# Side-chain swaps in a minibinder against PAI 1

An arginine surrounded by acidic side chains, just past the end of a helix, marks the binding site on protease synthase and sporulation negative regulatory protein PAI 1 from Roseburia. The binder is a 66-residue miniprotein. Every structure and outcome here is a computed prediction, and none comes from an experiment.

Target sequence: MQIEEKQIVINGQNITLRSPGRQDAKSFSEVRDITYRETYFLARYPEETDFTAEAAEAMISDIAERREEFLIGAFYKEQMIGCVMVLKEGNHIKFRHKAGIGIFILQKYCGMGLGRQLMEYAIENARKTELEQLKLGVFDDNVAAIRLYEKLGFREWGREPHAFKLKDGSYRDEIQMVLFLS

Starting binder: SLRLLLSLRSMIKKAYTNKKTGNRYFLRQTRDTISVIERDAKTGKFRRVAEVPPEDEDAIVEELKQ

Computed backbone of the complex, before any changes:
């Protein structure tokens, strides 16, 4: 589904929150590629995913035709700088009431309140659907992200020990969190 | 630095090419469904052409490659 455009100002910069269209596929794939190289807080290494503009266009096109799934891009001067995604767990009756939420932001634009704005707008729009809850997983050492999610009303319900094995052989746990939409 | 982990099961997992038509196929998986998105090689248009249970992935991939 498509999300209504919203203008915000962060650090004196005019930023547009809107769903990406097919014309944004290159910017989307570039931001994904950059963010996967900037951090290990994502589930895959860059070599394990398809970051092509064509794959991004396919995803954008499919989600636009779905109910209760959406993307919200953050755009500065028409360049995507971050994205929040609300994606359904599945279609079966027992779990169609819930979706996962994920976010990625270029490191250059982190620490400015953009992550909060994207998450808040995604939650606001999810409340307008028949979704009853959002869920996420987060690396246990991503303390800044965990603090933000707690402030947004997410609560930990589980922890998977050694959920991630890094290339250096170290482990990270995954904290599982849920937000009930009312 | 704020970053989130999103379930890989909700993203494009693989792409395939039909060698006869040149059409491209993208698989998006949820917990209970693989959706197949086709890009028409001649028009460049995308459409969802199938939804299958995850256990049928190998069968649908074999069909798409023919």

The binder meets the target through an N-terminal loop, a sheet and a turn between two strands. Each step is made on, and compared with, the working design, meaning the best one so far.

Step 1. R31L+R48W is predicted to be very harmful. In the binder's turn, Leu31 keeps the backbone hydrogen bond to target Glu89 and the packing on Glu89 and Phe95, but cannot form arginine's salt bridge. On the sheet, Trp48 still lies against target Arg66 but gives up a salt bridge to Asp62. Either lost charge pair could be responsible, and the starting design stays.

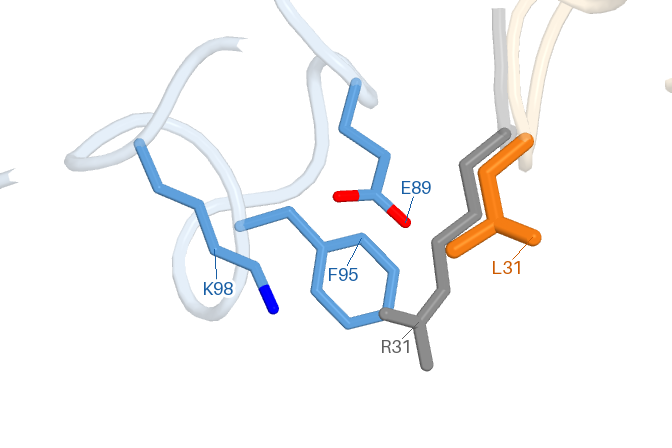
R31L beside target Glu89, Phe95 and Lys98, with the old side chain in gray, the new one in orange and target residues in blue. The close-ups each come from a single predicted structure, whose polar contacts are dashed; the discussion ignores those that don't recur across predictions.

Step 2. K14A+R39K is expected to enhance affinity. Binder position 14 has no steady contact before or after, and Lys39 reproduces the arginine's packing and salt bridge with target Glu54. Binder Leu8 gains contact with target Met85, but the contacts offer no clear explanation. Both swaps enter the working design.

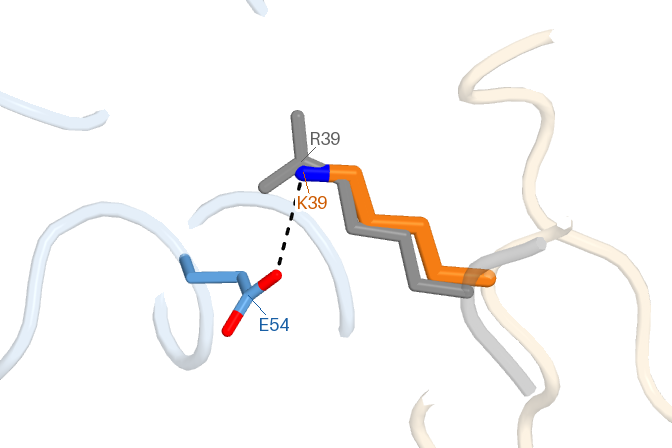
R39K beside target Glu54.

Step 3. L8E+S10G is predicted to improve binding. In the binder's loop, Leu8 rested on target Met85 and Leu87, whereas Glu8 hydrogen-bonds to Tyr36 and forms a salt bridge with Arg44, packing against it too. Gly10 gives up serine's packing on target Leu87 and its hydrogen bond to the Lys88 backbone. The new polar anchor may be the benefit, perhaps aided by glycine's flexibility. Both swaps are carried forward.

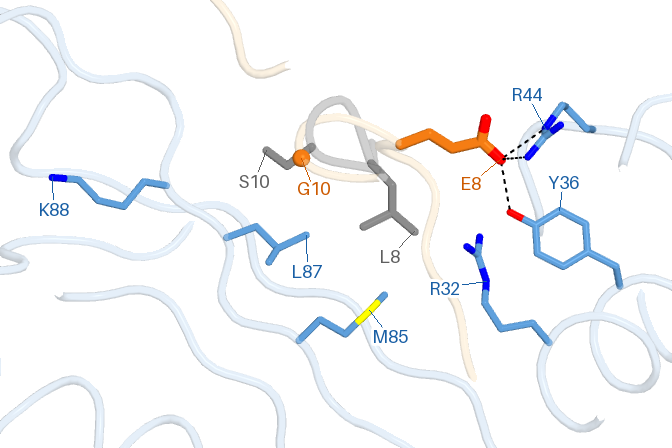
L8E+S10G among target Arg32, Tyr36, Arg44, Met85, Leu87 and Lys88.

Step 4. R9Y+F26T is expected to hurt. Binder Tyr9 touches target Glu89 without the salt bridge arginine made. On the sheet, Phe26 covered Glu54, Ala55 and Ala58 of the target helix, while the smaller Thr26 reaches only Ala58. Alanines leave a flat, nonpolar patch that probably suits a broad ring. The pair is dropped.

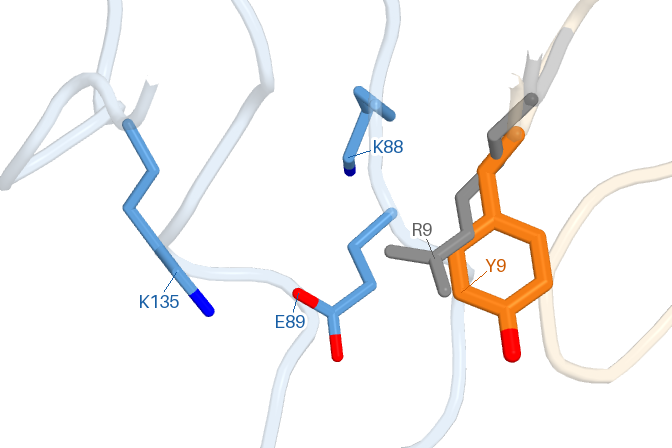
R9Y near target Lys88, Glu89 and Lys135.

Step 5. R3V+F46Y is predicted to be harmless, though no improvement. In the binder's loop, Val3 loses arginine's contact with target Thr39 and hydrogen bond to Gln107. On the sheet, Tyr46 preserves phenylalanine's packing and adds hydrogen bonds to target Glu57 and the Glu54 backbone. The changes may cancel, or both may matter little. The working design stands.

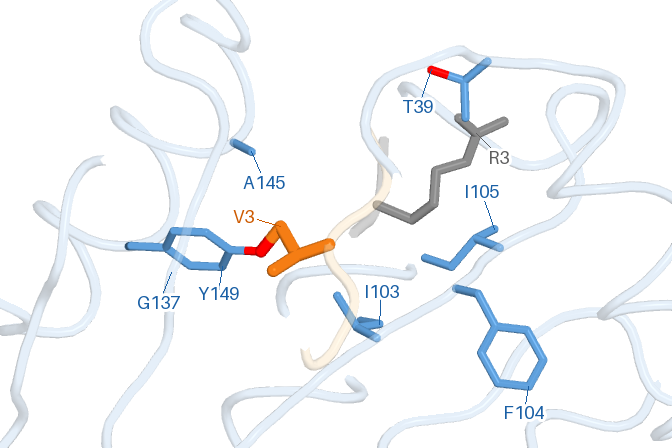
R3V near target Thr39, Ile103, Phe104 and Tyr149.

Step 6. L4F+G44K leaves predicted affinity about level. Binder Phe4 packs on target Ile103, replacing a backbone hydrogen bond to that residue. Binder Lys44 keeps glycine's backbone hydrogen bond to target Arg22, an interaction that needs no particular side chain. Neither swap is kept.

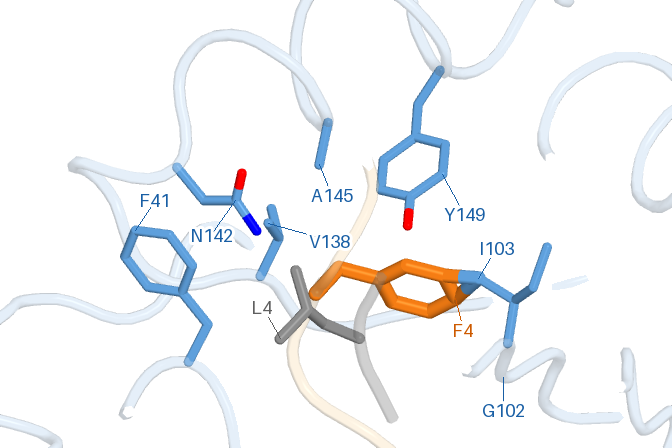
L4F near target Phe41, Ile103 and Tyr149.

Step 7. F26Y+R28Y is expected to reduce affinity sharply. Binder Tyr26 covers the same helix residues as phenylalanine. Beside it, Arg28 formed salt bridges with target Asp62 and Glu69; Tyr28 instead hydrogen-bonds to Asp62 and Arg66 and packs on Met59 and Asp62, and the binder shifts. Losing a positive charge at this acidic patch is the likelier cause, though the new hydroxyl at 26 may contribute. Both are discarded.

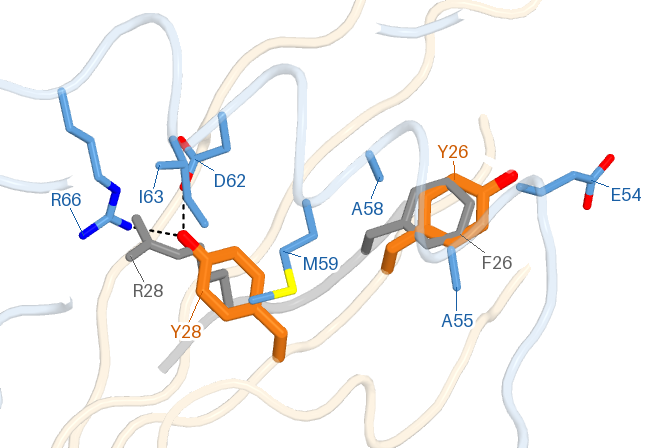
F26Y+R28Y along target Glu54, Ala55, Ala58, Met59, Asp62 and Arg66.

Step 8. E8L+G10D is predicted to impair binding. Binder Leu8 returns to target Met85 and Leu87, abandoning Tyr36 and Arg44. Binder Asp10 forms salt bridges with target Arg32 and Arg44, but the pose moves and binder Arg9 loses its packing on target Glu89. An acid at 10 apparently cannot stand in for the combination of Glu8 and Gly10, which remains.

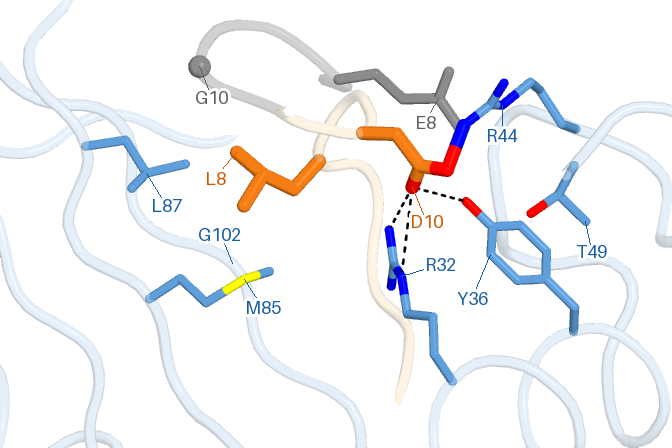
E8L+G10D near target Arg32, Tyr36, Arg44, Met85 and Leu87, with the old binder laid onto the new pose.

Step 9. With F26R+R48Y, binding is predicted to be severely impaired. The complex cannot be modelled reliably, so the new contacts are unknown. The swaps put a charge where binder Phe26 covered the target's alanines and remove the charge with which binder Arg48 met target Asp62. Either could unseat the sheet, and neither is retained.

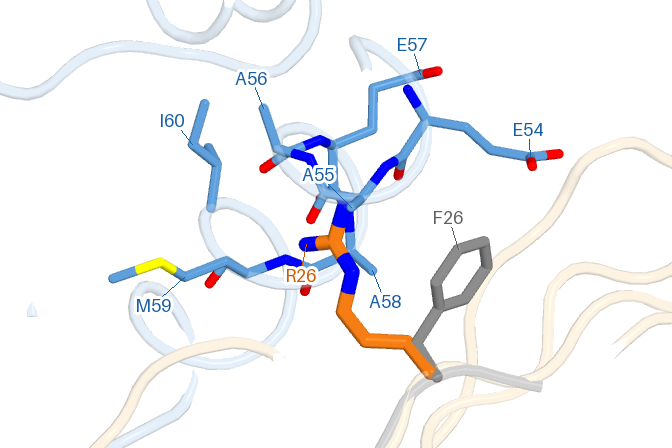
F26R near target Glu54, Ala55 and Ala58, with the variant laid onto the earlier design's pose.

Step 10. L4W+F46W is expected neither to help nor to hurt. Binder Trp4 keeps the backbone hydrogen bond to target Ile103 and adds packing on Leu136 and Tyr149. Binder Trp46 stays on the target helix and hydrogen-bonds to Glu57, while contacts with Arg22 disappear. Both positions seem to have room for a larger ring without rewarding it, so the working design is unchanged.

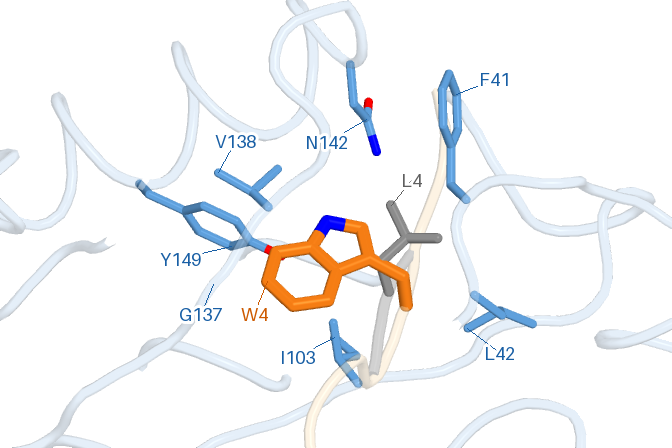
L4W near target Phe41, Ile103 and Tyr149.

Step 11. R3A+L4F makes little predicted difference. Binder Ala3 loses target Thr39 and Gln107 and only grazes its surroundings. Binder Phe4 packs on target Ile103 and Tyr149, this time keeping the backbone hydrogen bond. Together with step 5, this suggests that binder Arg3 is dispensable. The swaps are set aside.

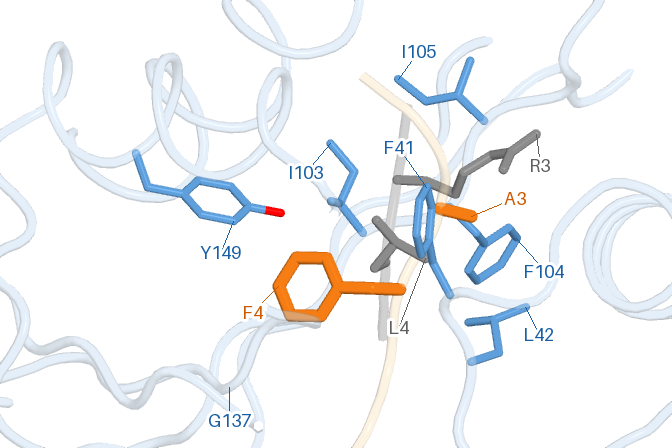
R3A+L4F near target Phe41, Ile103, Phe104 and Tyr149.

Step 12. R28N+R48Q is expected to hurt badly. Both binder arginines formed salt bridges with target Asp62, and Arg28 also reached Glu69. The shorter, neutral amides scarcely touch Asp62 or Arg66, and the pose shifts. Polarity alone seems insufficient here: the patch appears to need long, positive side chains, despite the target's own Arg66 nearby. The arginines stay.

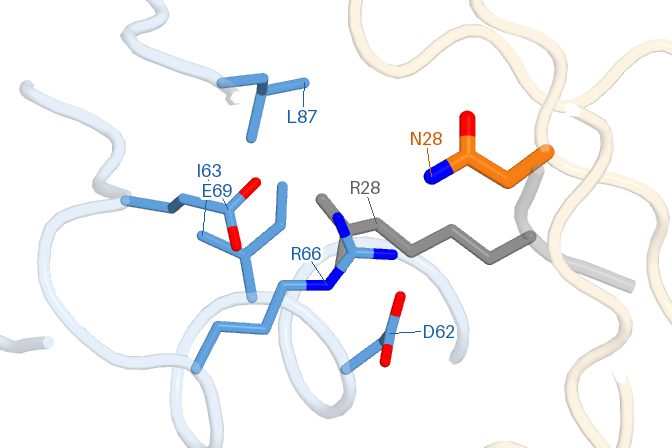
R28N near target Asp62, Ile63, Arg66 and Glu69.

Step 13. E8D+D32S is predicted to be harmful. Binder Asp8 keeps its polar links to target Tyr36 and Arg44 but no longer packs on Arg44. In the binder's turn, Asp32 nestled against target Gly90, Asn91, His92 and Phe95, accepting backbone hydrogen bonds from Asn91 and His92; Ser32 retains only Phe95. That larger loss makes position 32 the more probable cause, though it is not isolated. Neither swap is adopted.

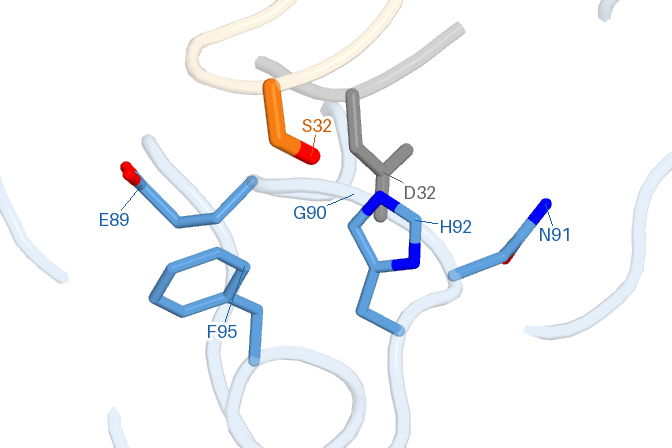
D32S beside target Gly90, Asn91, His92 and Phe95.

Step 14. R9M+E51Q is predicted to be roughly neutral. Binder Met9 packs on target Glu89, shedding both a salt bridge and a like-charge approach to Lys135. Binder Gln51 loses its salt bridge to target Arg66. These two charge pairs appear to be worth little overall, which hints that F26T was the costlier swap in step 4. The working design is kept.

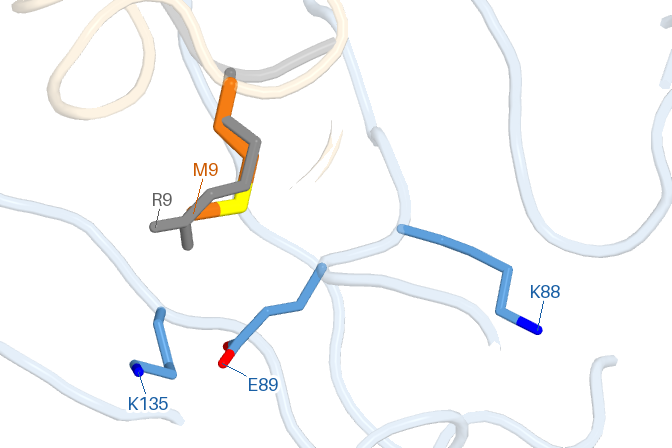
R9M near target Lys88, Glu89 and Lys135.

Step 15. F26L+F46A is expected to reduce affinity greatly. Binder Leu26 still touches target Glu54, Ala55 and Ala58, but Ala46 merely brushes Ser61, where phenylalanine also covered Arg22, Glu57 and Ala58. Binder Lys39 moves from target Glu54 to Glu57. Since tyrosine and tryptophan were tolerated at 46, the missing ring there is a plausible cause, although leucine may also cover the helix less well. Both phenylalanines remain.

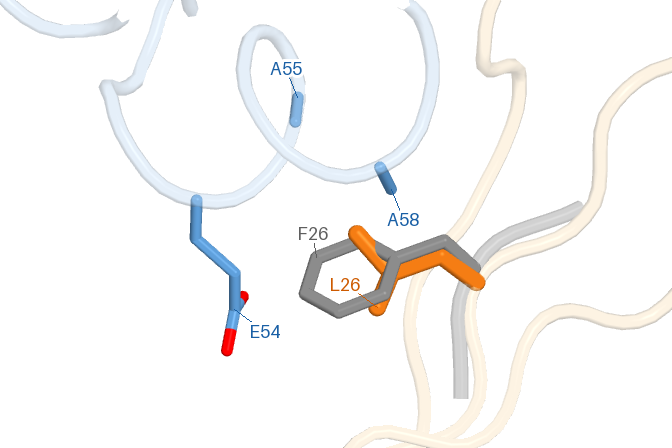
F26L against target Glu54, Ala55 and Ala58.

Step 16. L4R+L5R has little effect on predicted binding. Binder Arg4 loses the backbone hydrogen bond to target Ile103 and approaches the like-charged Arg44. Binder Arg5 exchanges leucine's contact with target Met85 for a salt bridge to Glu160 and contacts with Ala163. The pose shifts, suggesting that this end of the loop can settle in several comparable ways. The swaps are not kept.

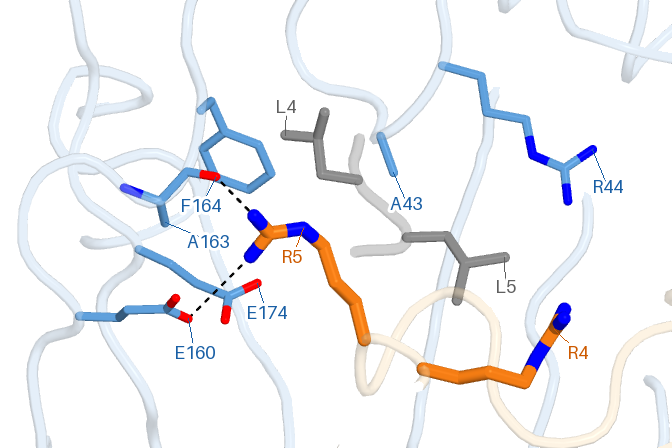
L4R+L5R near target Arg44, Glu160 and Ala163, with the old binder laid onto the new pose.

Step 17. I37E+R48F is predicted to be strongly harmful. No dependable model of the complex emerges. Binder Ile37 had packed on target Ala58 and Asp62, so glutamate would bring a negative charge to an acidic surface just as Phe48 removes a positive one. Repulsion is a reasonable inference, and the pair is rejected.

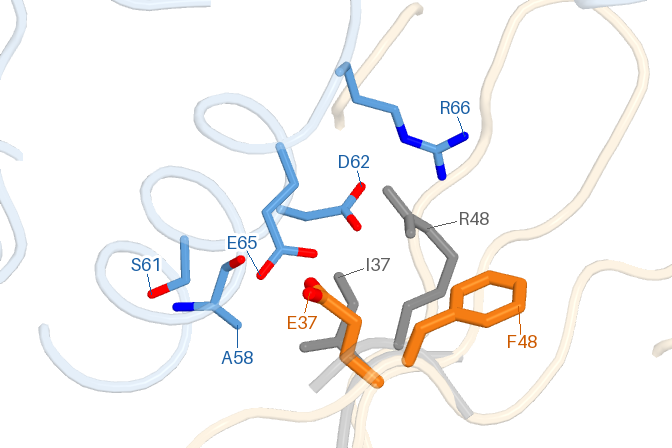
I37E+R48F near target Ala58, Ser61, Asp62, Glu65 and Arg66, with the variant laid onto the earlier design's pose.

The best design is the one from step 3, carrying L8E+S10G+K14A+R39K. It is predicted to bind far better than the starting design, with a confidently modelled interface.

Final binder: SLRLLLSERGMIKAAYTNKKTGNRYFLRQTRDTISVIEKDAKTGKFRRVAEVPPEDEDAIVEELKQ

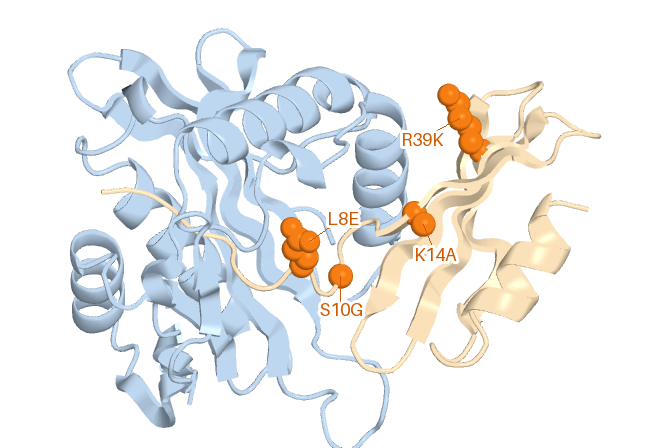
The final complex, with the target in pale blue, the binder in pale orange and side chains that differ from the start as orange spheres.

Because the swaps came in pairs, preferences at single positions are inferences. Above all, the predictions favor a binder sheet that matches the target helix from Glu54 to Asp62 and the loop beyond it. That means arginines at binder positions 28 and 48 for the acidic patch around target Asp62, phenylalanine at 26, an aromatic ring at 46, nonpolar Ile37 between them, and lysine at 39 facing target Glu54. In the binder's turn, they favor Arg31 and Asp32 against the target loop from Glu89 to Phe95. In its N-terminal loop, they favor Glu8, reaching target Tyr36 and Arg44, together with Gly10.

Binder positions 3, 4, 5, 9, 44 and 51 appear tolerant, and extra bulk at 4 brings no predicted gain. The changes to avoid are neutralizing binder Arg28 or Arg48, shrinking the rings at 26 and 46, placing charge at 26 or an acid at 37, and trimming Asp32.